Design review of an antibody Fv against a YCII-related domain-containing protein

The starting design is an antibody Fv that sits across a largely helical face of its target, a YCII-related domain-containing protein from Alphaproteobacteria. Every structure and binding outcome described here is computed rather than measured.

Target: MPLFAAIGLDHPPHAMDRRDANRDAHRAYVWDNDASIRFVGVMLDDDDNQCGSFYIFEADSADDVHAWLDKEPFVQSGVYKDLVVRRFMTGKNLIPEHDWTIRADKTGEQCS

Starting design: VH: QVQLQQPGAELVQPGTSVRLSCKASGYNFSYHAIHWVKQRPGQGLEWIGEIYPKDGETNYNEKFKTKATLTVDKSSSTAYMQLSSLTSEDSAVYYCTRDLGAGGSFAYWGQGTLVTVSA VL: DIQMTQSPASLSASVGETVTITCRASGNIYGLLAWYQQKQGKSPQLLVYNAYDLIDGVPSRFSGSESGTQYSLKINSLQPEDFGSYYCQHGDINTVTFGSGTKLELK

Predicted complex (target, then binder):
Amino acid sequence: MPLFAAIGLDHPPHAMDRRDANRDAHRAYVWDNDASIRFVGVMLDDDDNQCGSFYIFEADSADDVHAWLDKEPFVQSGVYKDLVVRRFMTGKNLIPEHDWTIRADKTGEQCS
Amino acid sequence: QVQLQQPGAELVQPGTSVRLSCKASGYNFSYHAIHWVKQRPGQGLEWIGEIYPKDGETNYNEKFKTKATLTVDKSSSTAYMQLSSLTSEDSAVYYCTRDLGAGGSFAYWGQGTLVTVSA
Amino acid sequence: DIQMTQSPASLSASVGETVTITCRASGNIYGLLAWYQQKQGKSPQLLVYNAYDLIDGVPSRFSGSESGTQYSLKINSLQPEDFGSYYCQHGDINTVTFGSGTKLELK
């Protein structure tokens, strides 16, 4: 099954305010709709400020990824200025060696 | 180039129903919600609701929840809005529109369909 | 739900004048506000999104600004093509609200 990378670049000046206002909805959406999710992370600038989100999906098609993103609360509330979705191939795969787990009742920081 | 095509006008009888169409082209129809907006003559814009073409999920403005029904035909890249129990209050231009891609700002508009409800 | 109060309802001005149209949100919308122009008999056209950002091709004489929950569209040095109706719009998850509109007319 294909992999897809999705990158959302935050839209200044209000992106962090929008993240704070919509964090609970975002976390609920990601946990309730995680079948295709393999990774969710927050990108940081040189001053450790949040400046984007990075997603890895495993899905049948790009259509499924875009439909997922179109309903996603950060996308809908304008956290991101730009979204980029690209089909993705792995070379050296280190993500399975990362020790973290997704659960239905989780509220972990990985889903911001 | 994203395009949303609507028929120009519909003349209808009170108490009947009408189905308005919005044919999308120039992008993947499944990627973006289609929104519908009402504008009565000389009046402002009112949001009716949205539909997600991938699975047909809808969200409605409460004011229009019993008036409008949104559907899609993915094979023809066409969104539909059915207006029921027509009255003179339903005489308006109806637009379909799509957002820029994020944040809910409507970058792409159909030309609008003028619905005239007259006996 | 967020309500948008747009003012003025109508405005008369001459070519070359500078005008300002405002929308006040009933709560925090964090700059998630757009401005549209609508000419008679035409569809609305997006001018500004994210409160500040001009759509490509929109003249730089248009600018958006924000002060608290008040949002403004400023048009410097009006041109003949700028006359028409203007609307603000806020959208959030499952909710879209337009301002009541401002009709900008040639004096």
């Amino acid at each position: 099954m294909p992999l897809f990378a999705a990158i959302g670049l935050d839209h200044p000046p209000h992106a962090m305010d929008r993240r704070d206002a919509n964090r609970d909805a975002h976390r609920a959406y990601v946990w309730d709709n995680d079948a295709s999710i393999r990774f969710v992370g927050v990108m940081l600038d040189d001053d450790d400020n949040q400046c984007g989100s990075f997603y890895i999906f495993e899905a049948d098609s790009a259509d499924d990824v875009h439909a997922w993103l179109d309903k996603e609360p950060f996308v809908q509330s304008g956290v991101y200025k730009d979204l980029v979705v690209r089909r993705f191939m792995t070379g050296k795969n280190l993500i399975p060696e990362h020790d973290w787990t997704i659960r239905a009742d989780k509220t972990g920081e990985q889903c911001s | 180039q994203v395009q949303l095509q609507q028929p120009g006008a519909e003349l209808v009888q009170p108490g009947t129903s009408v189905r308005l169409s919005c044919k999308a082209s120039g992008y993947n129809f499944s990627y973006h919600a289609i929104h519908w907006v009402k504008q009565r003559p000389g009046q402002g814009l009112e949001w009716i609701g949205e539909i997600y073409p991938k699975d047909g999920e809808t969200n409605y403005n409460e004011k229009f929840k019993t008036k409008a029904t949104l559907t899609v035909d993915k094979s023809s890249s066409t969104a539909y809005m059915q207006l029921s129990s027509l009255t003179s209050e339903d005489s308006a231009v109806y637009y379909c529109t799509r957002d820029l891609g994020a944040g809910g700002s409507f970058a792409y508009w159909g030309q609008g369909t003028l619905v005239t409800v007259s006996a | 739900d967020i309500q948008m109060t747009q003012s003025p309802a109508s405005l008369s001005a001459s070519v070359g004048e500078t005008v300002t149209i405002t929308c006040r949100a009933s709560g925090n919308i964090y700059g998630l506000l757009a401005w549209y122009q609508q000419k008679q008999g035409k569809s609305p056209q997006l001018l500004v999104y994210n409160a500040y950002d001009l759509i490509d091709g929109v003249p730089s004489r248009f600018s958006g600004s924000e002060s608290g929950t008040q949002y403004s569209l400023k048009i410097n040095s009006l041109q003949p093509e700028d006359f028409g109706s203007y609307y603000c719009q806020h959208g959030d998850i499952n909710t879209v609200t337009f301002g009541s509109g401002t009709k900008l007319e040639l004096k």

Numbering is sequential along each chain, and residues without a heavy-chain or light-chain label belong to the target. The heavy chain covers the helix from Asp63 to Lys71, with salt bridges from heavy-chain Lys54 to Asp64 and from heavy-chain Asp55 and Glu57 to Lys71. The light chain covers His11 to Ala21, and both chains reach the stretch from Pro73 to Ser77. Each round modifies the reference, the best design so far, and is compared with it.

1. The substitutions are proline in place of heavy-chain Ser30, which grazes Ala67; aspartate in place of heavy-chain Tyr52, which lies against Asp70 and Lys71 and hydrogen-bonds to Gln76; and arginine in place of light-chain Tyr49, which rests on His11. Predicted affinity is much lower. No reliable pose emerges, possibly in part because the new aspartate repels Asp70.

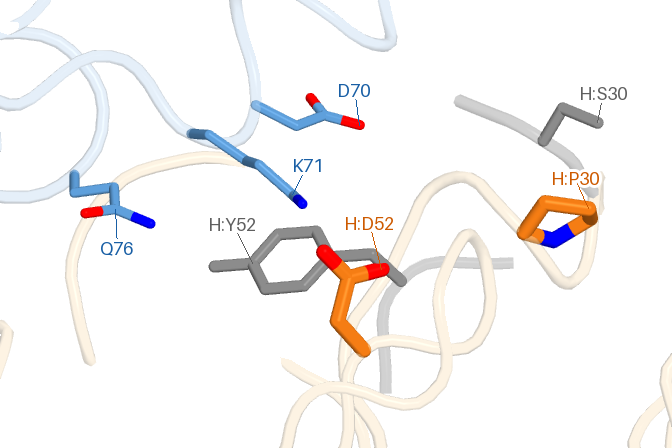
Heavy-chain Asp52 and Pro30, with old side chains gray, new ones orange, and target Asp70, Lys71 and Gln76 blue. Each close-up shows one of several predicted models, with close polar atoms joined by dashes; only those that persist from model to model count as bonds in the text.

2. Asparagine replaces heavy-chain His32, which brushes Asp70, and histidines replace heavy-chain Ala33 and light-chain Gly31, whose backbones hydrogen-bond to Asp70 and Arg18 respectively. The modelled interface deteriorates sharply. The Fv cannot be placed with confidence, perhaps because rings crowd sites where the backbone approaches the target.

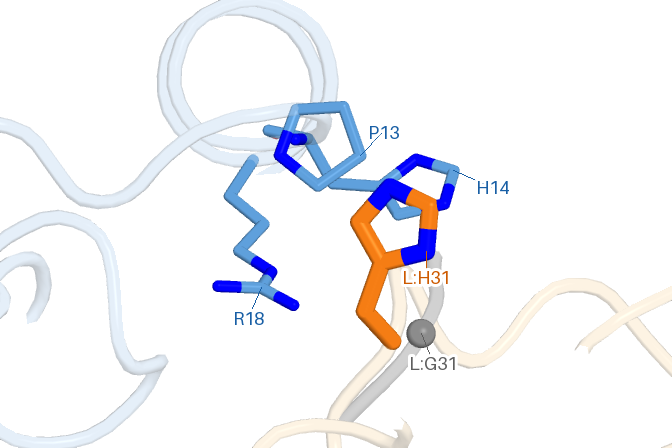
Light-chain His31, laid onto the earlier design's pose, with target Pro13, His14 and Arg18.

3. Proline goes in place of heavy-chain Ala102, which skims Val75 and Tyr80, and arginine in place of heavy-chain Gly104, which has no steady contact. Predicted affinity is much higher, and this becomes the reference. The proline lies against Tyr80, Lys81, Asp82 and Leu83, while the arginine only grazes Gln76. Added packing and a stiffer loop are plausible causes, though neither substitution is tested alone.

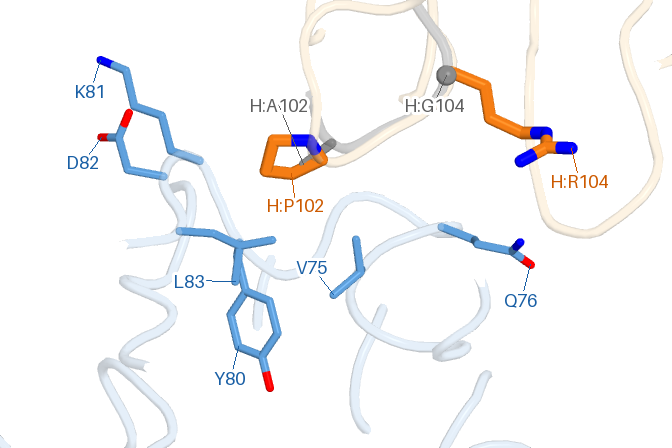
Heavy-chain Pro102 and Arg104 with target Val75, Gln76 and Tyr80 to Leu83.

4. Serine replaces heavy-chain Tyr31, which leans on Asp63 and His66, and phenylalanine replaces heavy-chain Tyr52, which contacts Asp70, Lys71 and Gln76. Predicted affinity is essentially unchanged, so the reference stays. Serine makes only glancing contacts, and phenylalanine keeps the packing without the Gln76 hydrogen bond, suggesting that this bond is dispensable.

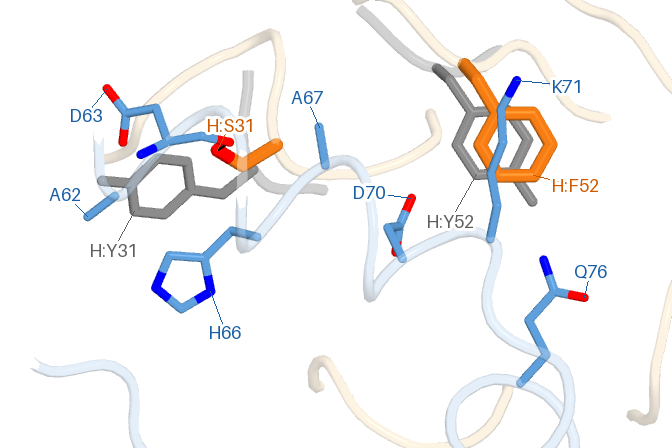
Heavy-chain Phe52 and Ser31 with target Asp63, His66, Asp70, Lys71 and Gln76.

5. This round puts methionine in place of heavy-chain His32, beside Asp70; leucine in place of light-chain Asn50, which hydrogen-bonds to His11, Arg18 and the Pro12 backbone; and lysine in place of light-chain Asp92, which touches Ser77. The modelled interface deteriorates markedly. Methionine still brushes Asp70, leucine keeps only the His11 packing, and lysine leaves Ser77. Leucine's side chain cannot hydrogen-bond, which probably contributes.

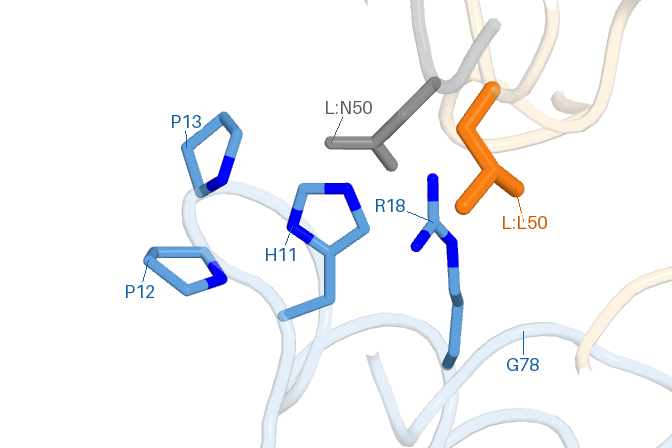
Light-chain Leu50 with target His11, Pro12 and Arg18.

6. Asparagine replaces heavy-chain Tyr31, on Asp63 and His66, while arginines replace heavy-chain Tyr52, on Asp70, Lys71 and Gln76, and light-chain Gly31, bonded to Arg18. The result is far lower predicted affinity, with no dependable pose. Positive charges beside Lys71 and Arg18 may be repelled.

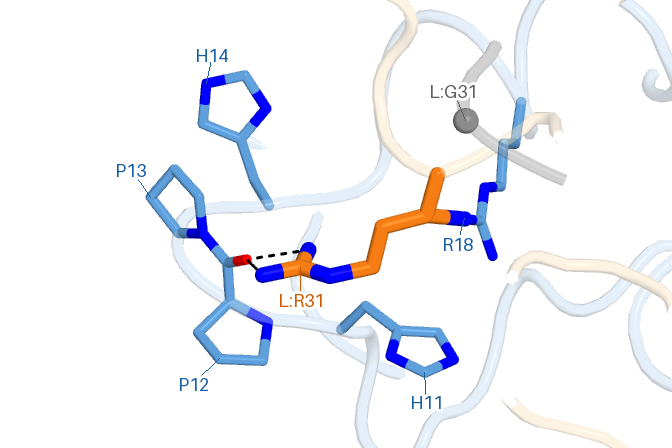
Light-chain Arg31 with target His11 to His14 and Arg18.

7. Lysines replace heavy-chain Asn28 and light-chain Gly31, hydrogen-bonded to Asp63 and Arg18 respectively. Glutamine replaces heavy-chain Tyr52, against Asp70 and Lys71, and glutamate replaces light-chain Tyr52, against Pro13. Predicted affinity is much lower. The pose is uncertain, but losing both rings and crowding Arg18 could each matter.

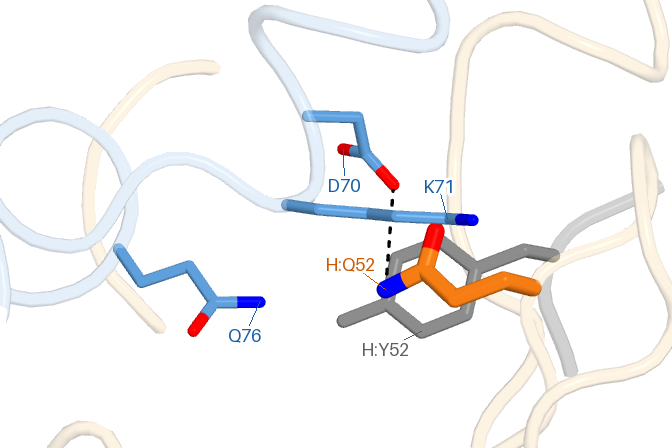
Heavy-chain Gln52 with target Asp70, Lys71 and Gln76.

8. Serine goes in place of heavy-chain Asn28, bonded to Asp63; leucine in place of light-chain Tyr30, which covers His14, Asp17 and Ala21; and asparagine in place of light-chain Asp92, on Ser77. The modelled interface improves, and all three carry forward. Serine and asparagine keep their predecessors' contacts, while leucine settles against Asp17 and Arg18, retaining a backbone bond to the latter. Heavy-chain Ser30 gains contact with Asp63, and light-chain Ile93 with Gln76, so the benefit may come from a closer overall fit.

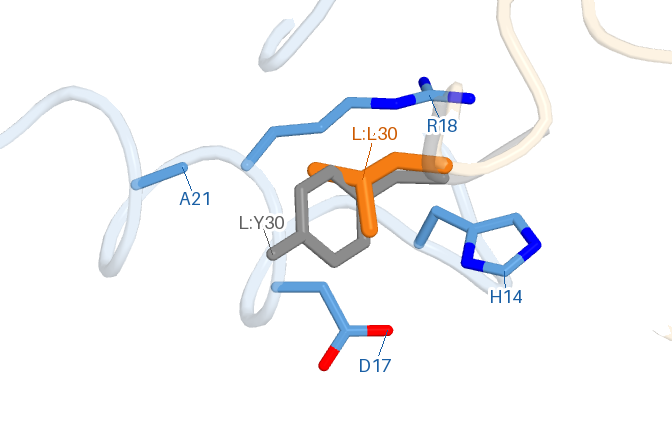
Light-chain Leu30 with target His14, Asp17, Arg18 and Ala21.

9. Proline replaces heavy-chain Gly103, bonded backbone to backbone with Val75; valine replaces light-chain Leu32, on Arg18 and Ser77; and glutamate replaces light-chain Tyr49, on His11. Predicted affinity falls steeply, and no trustworthy pose remains. Proline restricts the backbone and lacks an amide hydrogen, so it may disrupt the Val75 pairing.

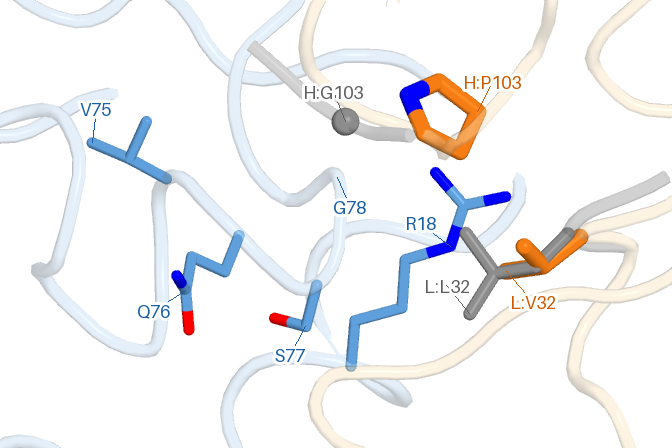
Light-chain Val32 and heavy-chain Pro103 with target Arg18, Val75 and Ser77.

10. Leucine and threonine replace heavy-chain Ala33 and Gly103, whose backbones bond to Asp70 and Val75 respectively. Phenylalanine replaces light-chain Leu30, on Asp17 and Arg18, and glutamate replaces light-chain Asp53, which pairs with His11 and Lys81. The modelled interface deteriorates greatly. Phenylalanine meets His14 and Asp17, and glutamate holds His11, but both heavy-chain backbone bonds and the Lys81 salt bridge disappear. The larger side chains probably spoil the spacing these bonds need.

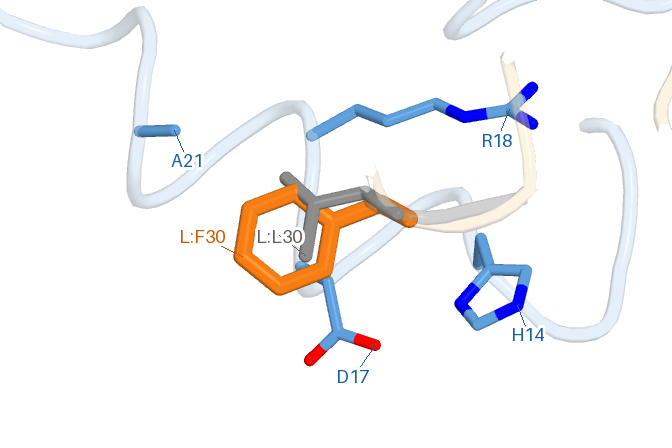
Light-chain Phe30 with target His14, Asp17 and Arg18.

11. The substitutions are proline in place of heavy-chain Tyr31, on Asp63 and His66; leucine in place of heavy-chain Ala33, bonded to Asp70; and serine in place of light-chain Asp53, paired with His11 and Lys81. Predicted affinity is far lower. Without a reliable pose, a distorted heavy-chain loop and a missing salt bridge are only candidate explanations.

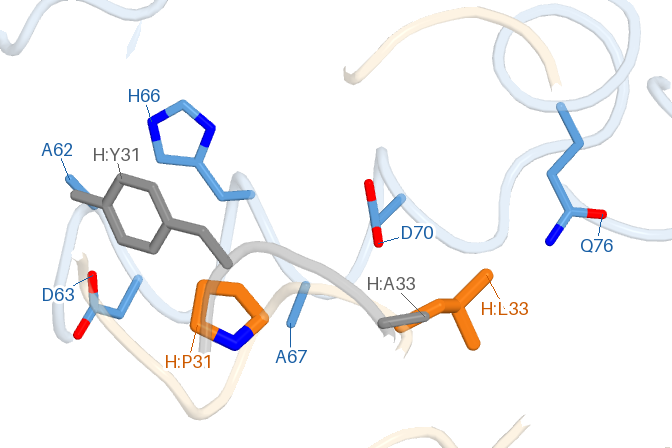
Heavy-chain Pro31 and Leu33 with target Asp63, His66 and Asp70.

12. Aspartate replaces heavy-chain Ser28, bonded to Asp63, and phenylalanine replaces heavy-chain Tyr31, on Asp63 and His66. Tryptophan replaces light-chain Leu32, on Arg18 and Ser77, and valine replaces light-chain Tyr52, on Pro13. The modelled interface deteriorates severely, leaving the placement unresolved. Repulsion from Asp63 and tryptophan's bulk are plausible causes.

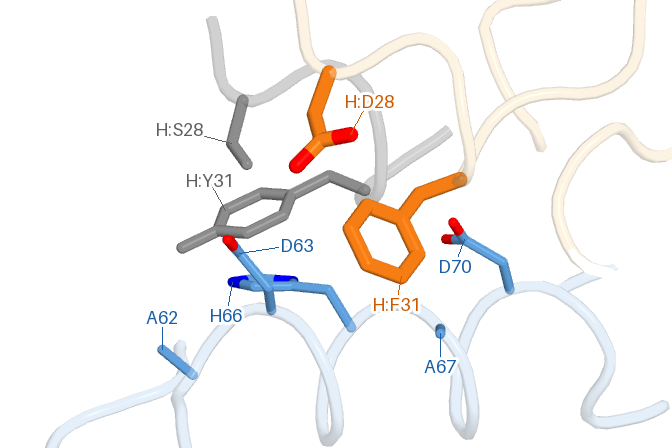
Heavy-chain Phe31 and Asp28 with target Asp63 and His66.

13. Histidine goes in place of heavy-chain Tyr52, on Asp70, Lys71 and Gln76; valine in place of light-chain Leu30, on Asp17 and Arg18; and leucine in place of light-chain Tyr49, on His11. Predicted affinity is much lower. Histidine hydrogen-bonds to Asp70 and valine adds His14, but leucine scarcely reaches His11. Other light-chain contacts with Pro12, Pro13 and His14 vanish, suggesting a loosened hold on that loop.

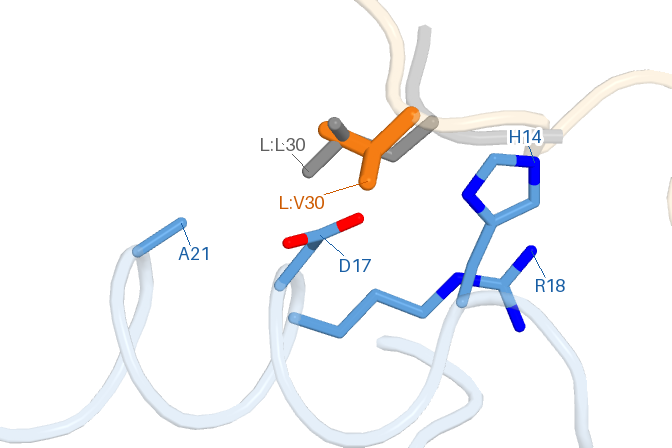
Light-chain Val30 with target His14, Asp17 and Arg18.

14. Valine replaces heavy-chain Tyr31, on Asp63 and His66; phenylalanine replaces heavy-chain Tyr52, on Asp70, Lys71 and Gln76; and asparagine replaces heavy-chain Asp99, close to Asp70. Isoleucine replaces light-chain Val96, which has no steady contact. Predicted affinity is higher, and all four enter the reference. Valine and phenylalanine preserve the packing, while asparagine and isoleucine make no lasting contact. Relief of repulsion between the two aspartates is a likely contributor, though it is not isolated.

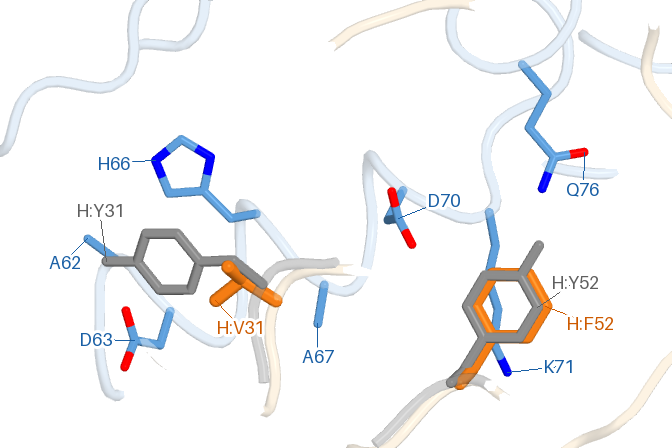
Heavy-chain Val31 and Phe52 with target Asp63, His66, Asp70 and Lys71.

15. This round puts serine in place of heavy-chain His32, which brushes Asp70, and leucine in place of light-chain Ile93, on Pro73, Gln76 and Ser77. The modelled interface holds about level, and neither is kept. Serine still brushes Asp70, while leucine loses only Ser77, so a similar aliphatic side chain apparently suffices.

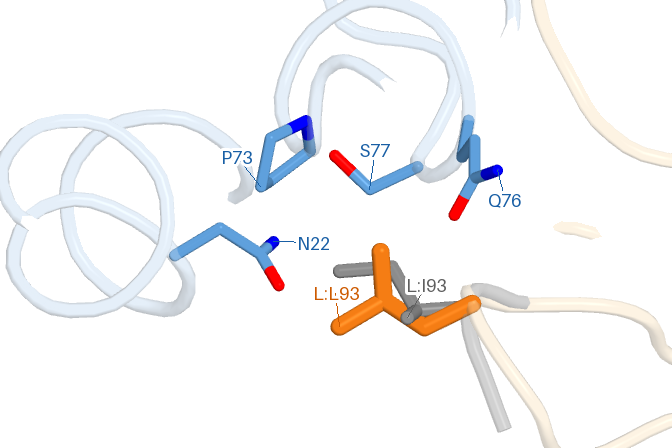
Light-chain Leu93 with target Pro73, Gln76 and Ser77.

16. Histidine replaces heavy-chain Phe52, on Asp70 and Lys71; valine replaces light-chain Leu30, on Asp17 and Arg18; and glycine replaces light-chain Leu32, on Arg18 and Ser77. Predicted affinity is lower. Histidine again bonds to Asp70 and valine adds His14, but glycine hardly meets Arg18, and light-chain Ile93 loses Gln76 and Ser77. Thinner packing around Ser77 may outweigh the gains.

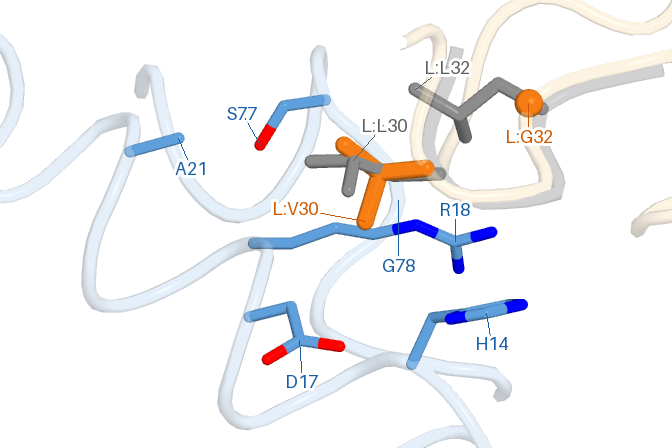
Light-chain Val30 and Gly32 with target His14, Asp17, Arg18 and Ser77.

17. Tryptophan goes in place of heavy-chain Glu57, salt-bridged to Lys71; leucine in place of light-chain Tyr52, on Pro13; and aspartate in place of light-chain Asn92, on Ser77. The modelled interface deteriorates sharply. Tryptophan merely skims Lys71, leucine loses Pro13, and aspartate only grazes Gln76. The missing salt bridge and packing probably share responsibility.

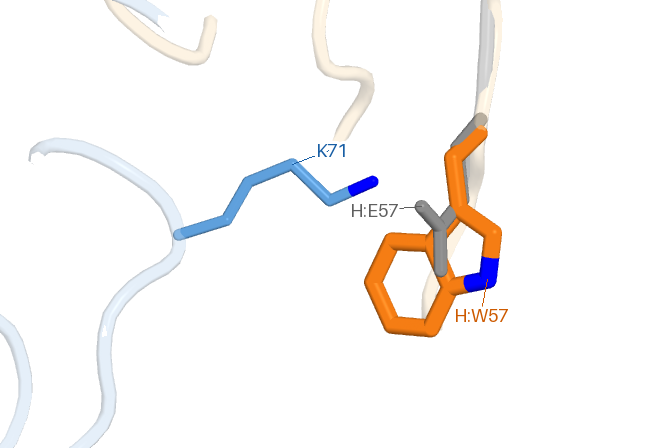
Heavy-chain Trp57 with target Lys71.

The best design comes from round 14 and combines the substitutions of rounds 3, 8 and 14. Its interface is confidently modelled, and its predicted affinity is much higher than at the start.

Final design: VH: QVQLQQPGAELVQPGTSVRLSCKASGYSFSVHAIHWVKQRPGQGLEWIGEIFPKDGETNYNEKFKTKATLTVDKSSSTAYMQLSSLTSEDSAVYYCTRNLGPGRSFAYWGQGTLVTVSA VL: DIQMTQSPASLSASVGETVTITCRASGNILGLLAWYQQKQGKSPQLLVYNAYDLIDGVPSRFSGSESGTQYSLKINSLQPEDFGSYYCQHGNINTITFGSGTKLELK

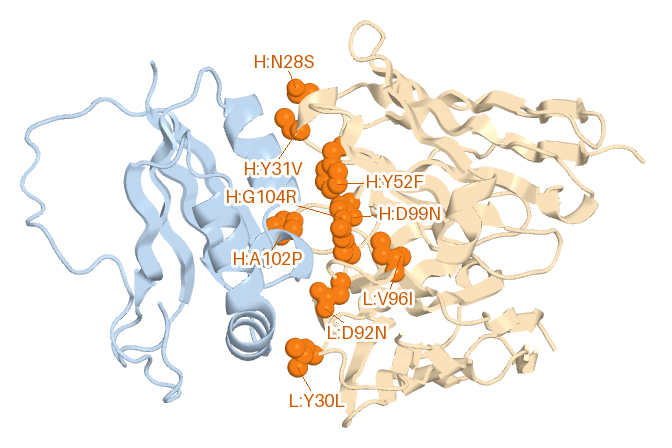
The final complex, with the target pale blue, the binder pale orange and side chains that differ from the start as orange spheres.

Along the Asp63 to Lys71 helix, the predictions favor complementary charge: heavy-chain Lys54 facing Asp64, heavy-chain Asp55 and Glu57 facing Lys71, and neutral heavy-chain Asn99 instead of an acid near Asp70. Phenylalanine or tyrosine suits heavy-chain position 52, while serine suffices at heavy-chain 28 and valine at heavy-chain 31. Heavy-chain Pro102 extends the packing to Tyr80 through Leu83.

Around His11 to Arg18, the predictions favor hydrogen bonds from light-chain Asn50, Asp53 and Glu66, alongside the rings of light-chain Tyr49 and Tyr52. Aliphatic light-chain Leu30, Leu32 and Ile93, together with light-chain Asn92, cover the surface around Arg18 and Ser77.

The predictions argue against enlarging heavy-chain Ala33, heavy-chain Gly103 or light-chain Gly31, whose backbones bond to the target. They also disfavor like charges beside Arg18, Asp63, Asp70 or Lys71, and giving up contacts with the His11 loop. Because every round combines substitutions, these preferences for individual positions remain inferences.